Fitting a nanobody to an acidic patch on an HNH protein

A surface rich in carboxylates poses a chemical problem: a binder must displace water from charged groups while also covering the nonpolar atoms between them. The target here, an HNH endonuclease signature motif containing protein from Halobacteria, offers such a site, built from helices and loops. All structures and outcomes below are computed, so each effect on binding is a prediction and not a measurement.

Target sequence: MSAEFRRAVFERFEHRCPLSGIEHADLLTVSHILSRADHQQLAEDIENVVLLDWTHHVAFDAGLWTFDESGRIWLNPEFETASESLQRSLTGRHGEKVEELSLVADEHIEQHNAALDWWPPR

Starting nanobody: QVQLQESGGGLVQAGGSLRLSCAAAGRTDDLYAMGWFRQAPGKEREFVGTMLWKTGYAYYADSVKGRFIISRDNAKNTVYLQMNSLKPEDTAVYYCAASTKARSLRKGYDYWGQGTQVTVSS

Co-folded model of the target and the binder:
């Protein structure tokens, strides 16, 4: 990943995770919606990425949560946590619109969601 | 609140080059992106490429990637489109567009120029 691309992603997401508000660069990662392994042509597509802290990144990659074209958060119905901090940043926000998530291209998140075994919800 | 003026259009032979300019005036403190669209007769307007203003990061449609280069003069609030290896299918009216908010880079532009004609003869 080029340094120019990484800098542009950080700036686009205001140098923070839109879920947790974490802004320390060592705790943040460029999270690909459609994976680099399966979609090499999208590896540096700025509309195929979100800036996330590592916890929310791993949870997204594991299919524990996603979002839709409007930036609304959806939880895997099997995902539960006793963690109050994770409830505040993620599971307690089910159905909430997070504006920064709508910066991902509609077709990328729609394709990602179609591959989830729990999508569409209900 | 943002006025855009394009220049540099004209007639050029296939394989040739042309450089377009677009100057922004007015309330330019909040510029988020400045970019280019084009419209051929009988077709819908299509995205060509844009520049994220704060970082100078350029983002291109696949059809022009590698042939067109977006650059800027930040002090003049001016974006340029260097069009190389031009083909007859690049013939269109080219529009400058600007946004003052973080949105999709392929759409969501609030300010538009009047357009400049580019004609590529075979």
């Amino acid at each position: 990943m080029s340094a120019e691309f990484r800098r542009a992603v950080f700036e686009r997401f205001e140098h923070r995770c839109p879920l947790s508000g974490i802004e320390h660069a060592d705790l943040l990662t460029v999270s690909h919606i459609l994976s680099r392994a399966d979609h090499q042509q999208l590896a540096e597509d700025i509309e195929n990425v979100v800036l996330l802290d590592w916890t929310h990144h791993v949870a997204f990659d594991a299919g524990l949560w996603t979002f839709d074209e409007s930036g609304r958060i959806w939880l895997n119905p099997e995902f539960e946590t006793a963690s109050e901090s994770l409830q505040r940043s993620l599971t307690g926000r089910h159905g909430e619109k997070v504006e920064e998530l709508s910066l991902v291209a509609d077709e990328h998140i729609e394709q990602h969601n179609a591959a989830l075994d729990w999508w569409p919800p209900r | 609140q943002v006025q855009l003026q394009e220049s540099g259009g004209g007639l050029v032979q296939a394989g040739g080059s042309l450089r377009l300019s677009c100057a922004a005036a007015g309330r330019t403190d909040d510029l988020y992106a400045m970019g280019w669209f084009r419209q051929a007769p009988g077709k819908e307007r299509e995205f060509v490429g844009t520049m994220l203003w704060k970082t100078g990061y350029a983002y291109y449609a696949d059809s022009v990637k590698g042939r067109f280069i977006i650059s800027r003069d930040n002090a003049k609030n001016t974006v340029y489109l260097q069009m190389n290896s031009l083909k007859p299918e690049d013939t269109a009216v080219y529009y400058c567009a600007a946004s003052t908010k973080a949105r999709s880079l392929r759409k969501g532009y609030d300010y538009w120029g009047q357009g400049t004609q580019v004609t590529v003869s075979s």

Numbering is sequential along each chain, with no antibody scheme. Mutations are always in the binder, and each trial is compared with the current lead, initially the starting nanobody.

Trial 1 combines K54V in CDR2 with S104Y in CDR3, and predicted binding is much weaker. In the lead, K54 forms a salt bridge with target E11, and S104 hydrogen-bonds to target E47. Valine cannot pair with a carboxylate, and tyrosine may crowd the serine's space, but the variant has no reliable pose to show which matters.

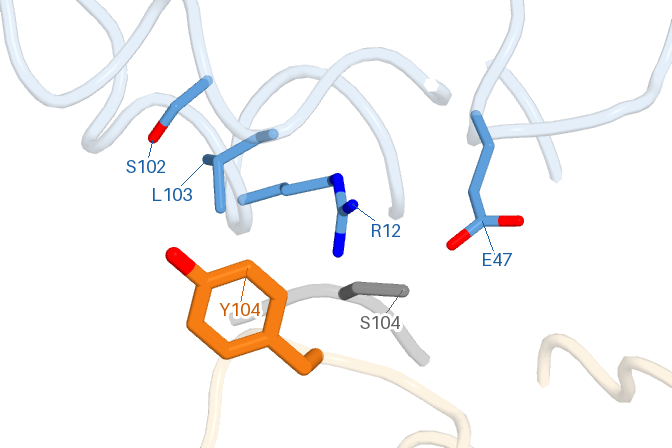
S104Y near target R12, E47 and L103, with the old side chain gray, the new one orange and target residues blue. These views use one predicted model apiece and draw its polar contacts as dashes; the text counts only contacts that most of the models share.

Trial 2, Y57D/S104A, is strongly disfavored by the calculation. Y57 in CDR2 lies against target E4, F5, A8 and I46 and hydrogen-bonds to the E44 backbone. Aspartate would bring negative charge to this partly nonpolar, acid-rimmed patch, while alanine gives up the serine's bond to E47. Either could explain the failure to dock convincingly.

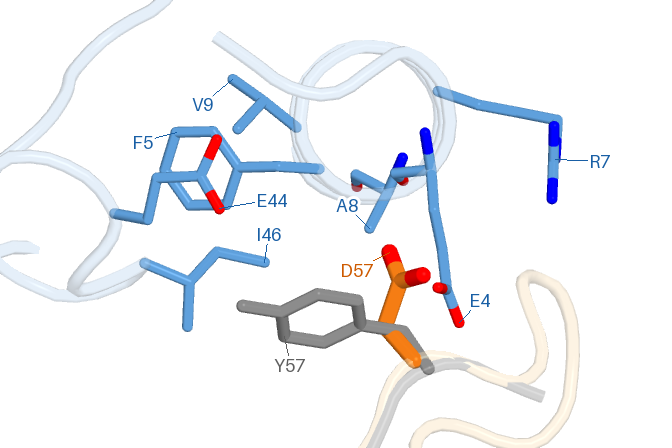
Y57D, laid onto the earlier pose, beside target E4, F5, A8 and I46.

In trial 3, Y32L in CDR1 gives far lower predicted affinity. The tyrosine hydrogen-bonds to target R12, which a leucine side chain cannot do. No dependable pose remains, suggesting that the hydroxyl, the ring or both help seat the binder.

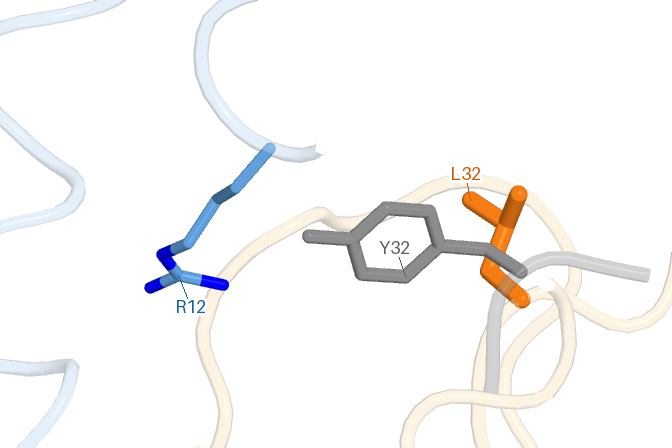
Y32L beside target R12.

Trial 4 makes Y57N alone and is computed to be highly unfavorable, with the pose left uncertain. Asparagine is uncharged, so repulsion is not needed for a loss here. A small polar amide probably covers target F5, A8 and I46 poorly.

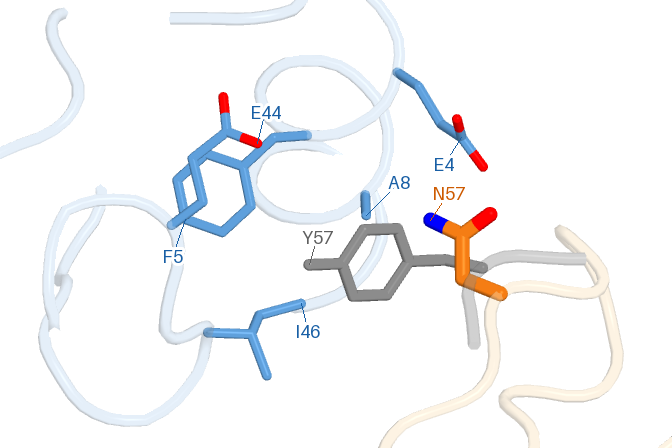
Y57N beside target F5, A8, E44 and I46.

With Y57W/R106I in trial 5, predicted binding is far weaker and no clear pose emerges. Tryptophan stays aromatic but is bulkier and lacks the hydroxyl, while isoleucine removes the CDR3 salt bridge from R106 to target E47. Their effects cannot be separated.

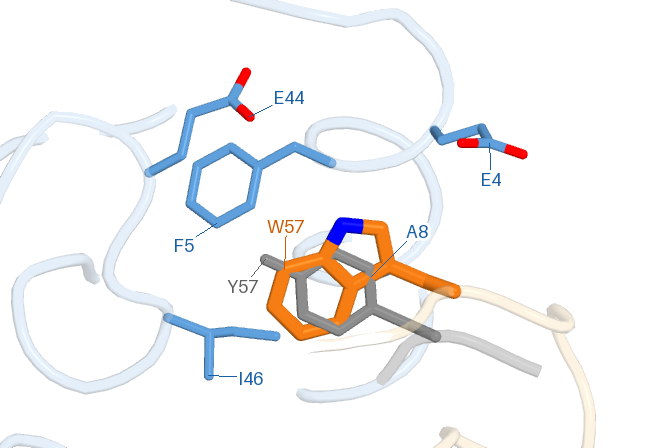
Y57W beside target F5, A8, E44 and I46.

Trial 6, Y57N/Y59K, has much lower predicted affinity. Y59 in CDR2 rests along target D45, I46 and E47 and hydrogen-bonds to D45. Lysine might seem suited to these acids, but it does not restore a credible pose. Since Y57N is damaging alone, little is learned about position 59.

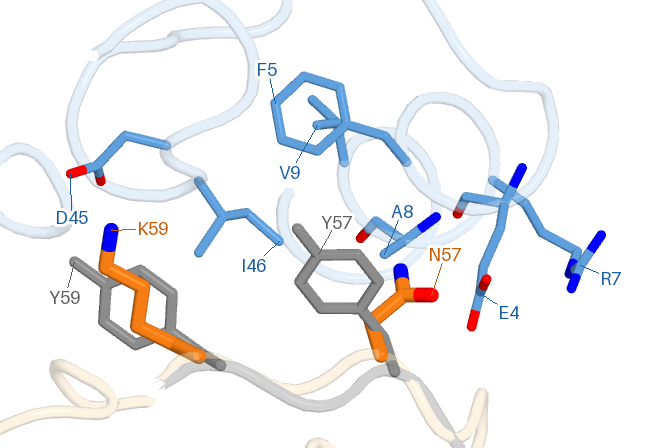
Y59K and Y57N, laid onto the earlier pose, near target F5, A8, D45 and I46.

The calculation strongly disfavors trial 7, R103Y/L105D in CDR3. Both original residues bond through their backbones, R103 to target R12 and L105 to target E47, and the leucine also leans on R12. The variant cannot be placed with confidence. Aspartate plausibly repels E47, although the tyrosine may contribute.

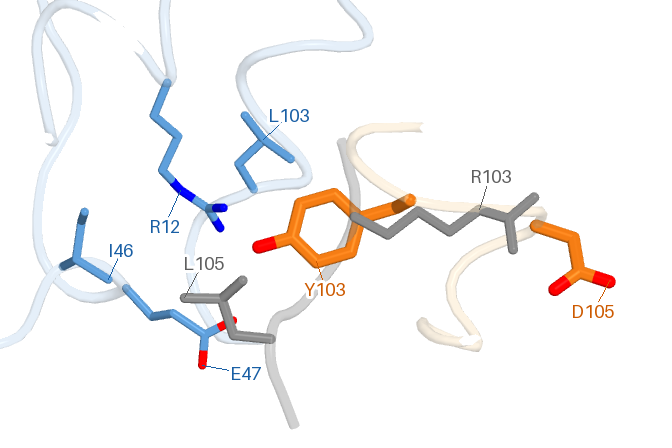
R103Y and L105D, laid onto the earlier pose, near target R12, I46, E47 and L103.

Trial 8, Y57I/R103I, leaves predicted binding about the same. I57 keeps contact with target E4 and F5 but loses A8, I46 and the E44 backbone bond. Its neighbors may compensate: binder T55 moves from E11 to A8, and Y59 trades its D45 bond for bonds to the E44 and I46 backbone. I103 still bonds to R12, as a main-chain interaction allows. The starting design remains the lead.

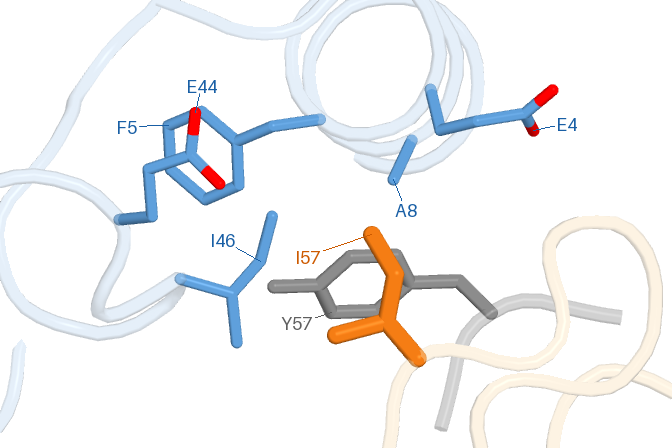
Y57I beside target E4, F5, A8 and I46.

For trial 9, L31I/S104R, predicted binding is much stronger. Neither residue at CDR1 position 31 steadily touches the target. Where serine bonded to target E47, R104 stretches across target L103, V104 and A105 to form a salt bridge with D106. Arginine suits this arrangement, with a hydrocarbon stem for packing and a positive tip for the acid, so it is the likelier cause. Binder Y57 also gains a bond to the I46 backbone, while R106 loses its bridge to E47. Both mutations are carried forward.

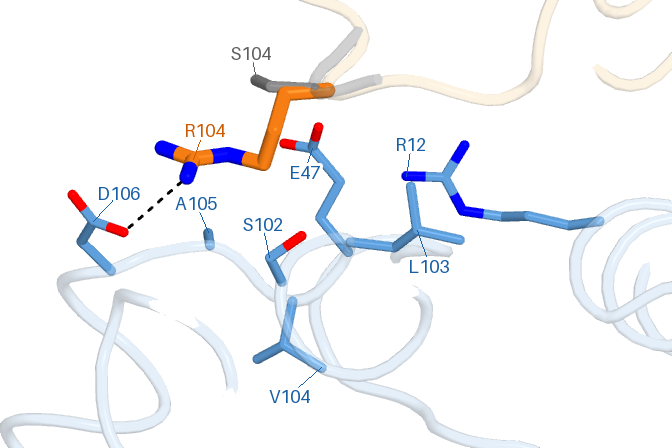
S104R beside target E47, L103, V104, A105 and D106.

Trial 10, A102P in CDR3, is computed to be favorable. Alanine only grazes target R12 and L103, whereas the proline ring fits against both. Proline also restricts the backbone and may steady the loop. It joins the current lead.

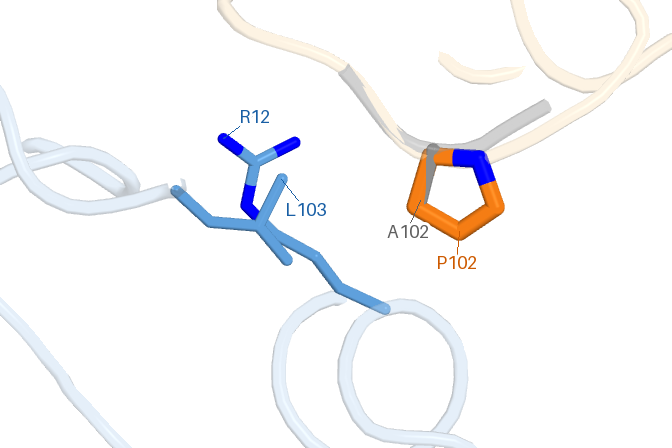
A102P beside target R12 and L103.

In trial 11, Y59H/L105N lowers predicted affinity sharply, leaving no trustworthy pose. By now Y59 merely brushes target D45, while L105 lies against I46 and E47 and keeps its backbone bond to E47. Losing that nonpolar cover is a plausible cause, though histidine may share the responsibility.

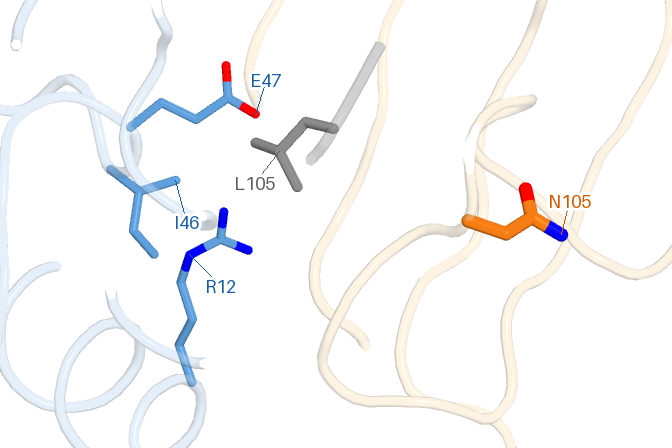
L105N, laid onto the earlier pose, near target R12, I46 and E47.

Trial 12, W53R/A58T in CDR2, is favored by the calculation. Position 53 has no persistent target contact before or after, and position 58 only skims target E4. Elsewhere, binder Y32 gains contact with E11, while P102 loses L103 and the Y57 backbone loses a bond to E4. These shifts do not clearly explain the gain, though added positive charge may suit an acidic target. Both mutations are kept.

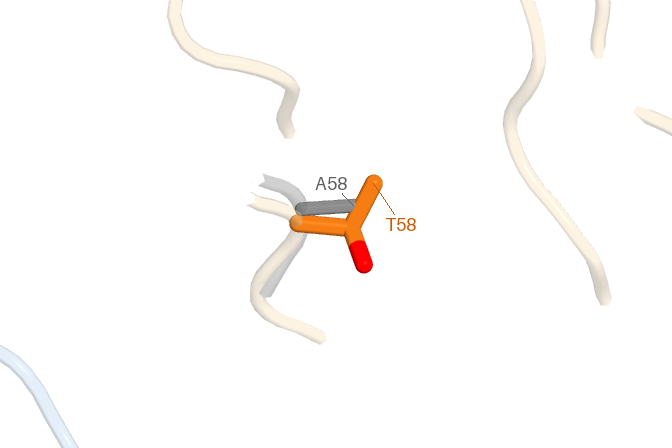
A58T, with no target residue close enough to be drawn.

Predicted binding is weaker in trial 13, K54R/R103V. R54 lies against target E11 as the lysine does, and V103 retains the backbone bond to R12. The two contacts lost in the previous trial even return, so the contacts do not account for the decline.

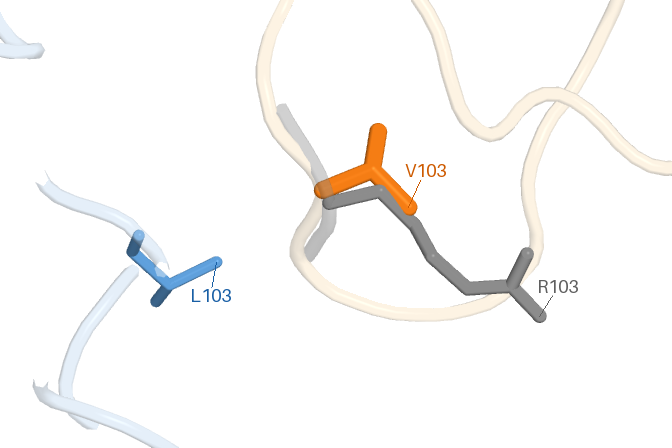
R103V near target L103.

Trial 14, K54G/R104S, is computed to be unfavorable. Glycine all but abandons target E11. Serine gives up the arginine's packing on target L103, V104 and A105, along with its salt bridges, which in the current lead reach both E47 and D106. A new bridge from binder R106 to target E107 does not make up the difference. This agrees with a role for R104, although position 54 changes too.

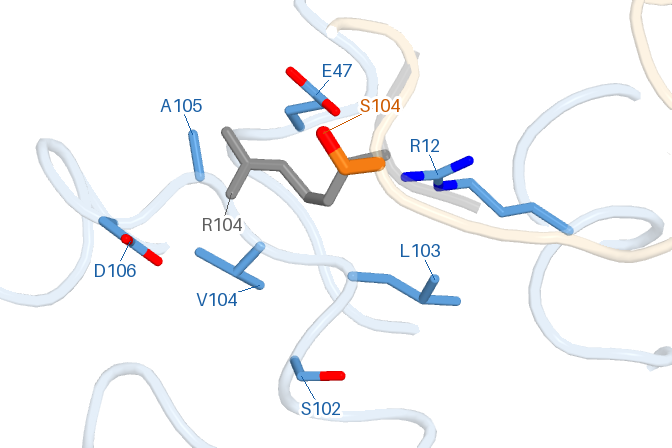
R104S near target E47, L103, V104, A105 and D106.

Y32G, in trial 15, makes predicted affinity far lower. Y32 now lies against target E11 and R12 and hydrogen-bonds to R12. Glycine offers no side chain, and the pose becomes uncertain. Together with Y32L, this suggests a need for more than simple nonpolar bulk.

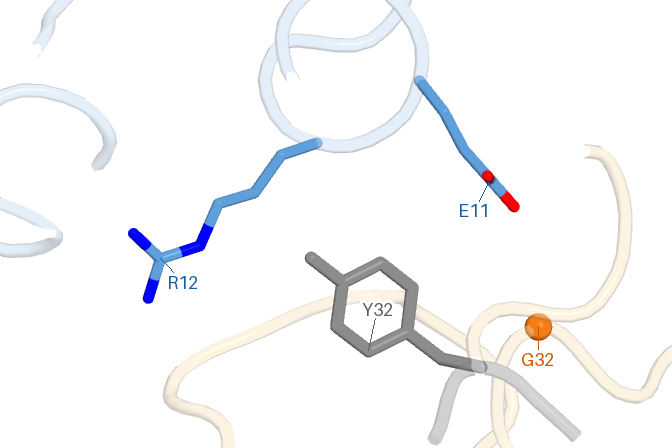
Y32G beside target E11 and R12.

Trial 16, L105M, leaves predicted affinity essentially unchanged. Methionine reproduces the packing on target I46 and E47 and the backbone bond to E47. A similarly sized nonpolar chain apparently serves as well, and the lead keeps leucine.

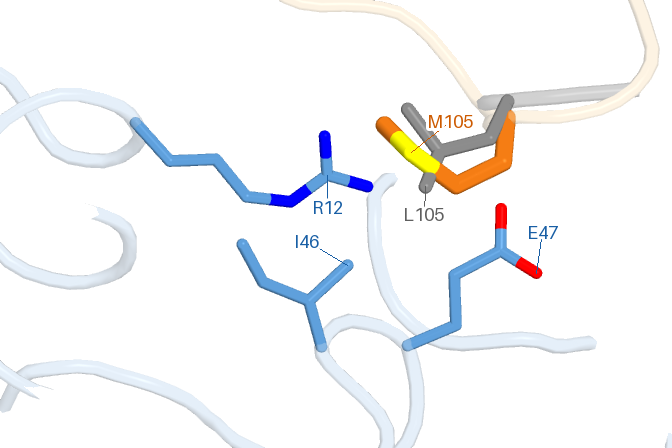
L105M beside target R12, I46 and E47.

Trial 17, T55R in CDR2, is strongly disfavored by the calculation and yields no convincing pose. The compact threonine sits against target R7 and A8. Arginine probably crowds this helix face and brings like charge near R7, despite the acids nearby.

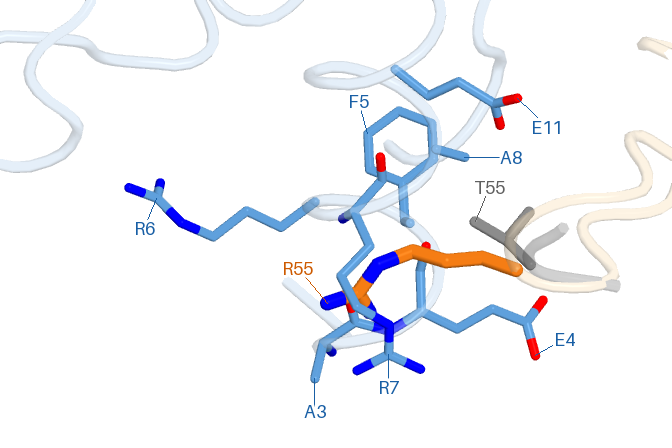
T55R, laid onto the earlier pose, beside target E4, R7, A8 and E11.

The best design is the lead from trial 12, carrying L31I/W53R/A58T/A102P/S104R. Its interface is modelled with confidence, and its predicted binding is much stronger than that of the starting nanobody.

Final nanobody: QVQLQESGGGLVQAGGSLRLSCAAAGRTDDIYAMGWFRQAPGKEREFVGTMLRKTGYTYYADSVKGRFIISRDNAKNTVYLQMNSLKPEDTAVYYCAASTKPRRLRKGYDYWGQGTQVTVSS

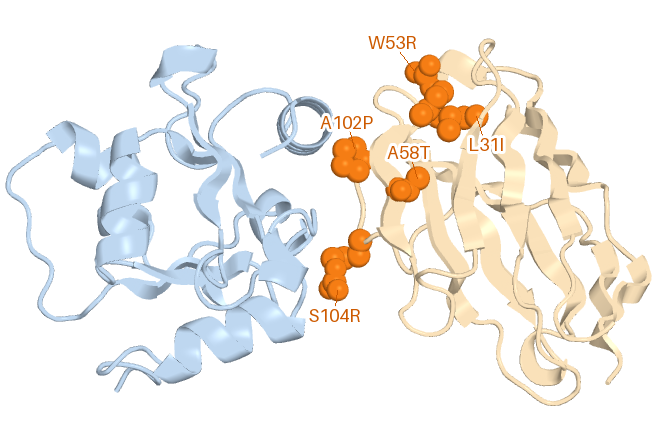
The final complex, with the target pale blue, the binder pale orange and side chains that differ from the start as orange spheres.

Against this target, the predictions favor close packing combined with well-placed positive charge. In CDR3, they favor proline at 102 against target R12, arginine at 104 spanning the target's nonpolar L103 to A105 stretch and pairing with E47 and D106, and leucine or methionine at 105 over target I46. Binder position 103 bonds to R12 through its backbone, with no clear side-chain requirement.

In the other loops, they favor tyrosine at 32 against target E11 and R12, a compact threonine at 55, and tyrosine at 57 over target F5, A8 and I46, where isoleucine is tolerated in one paired variant. Binder K54 and Y59, against target E11 and D45, are reasonable to retain, though neither is tested alone. The predictions argue against leucine or glycine at 32, arginine at 55, small polar residues at 57 and, less certainly, polar or acidic residues at 105.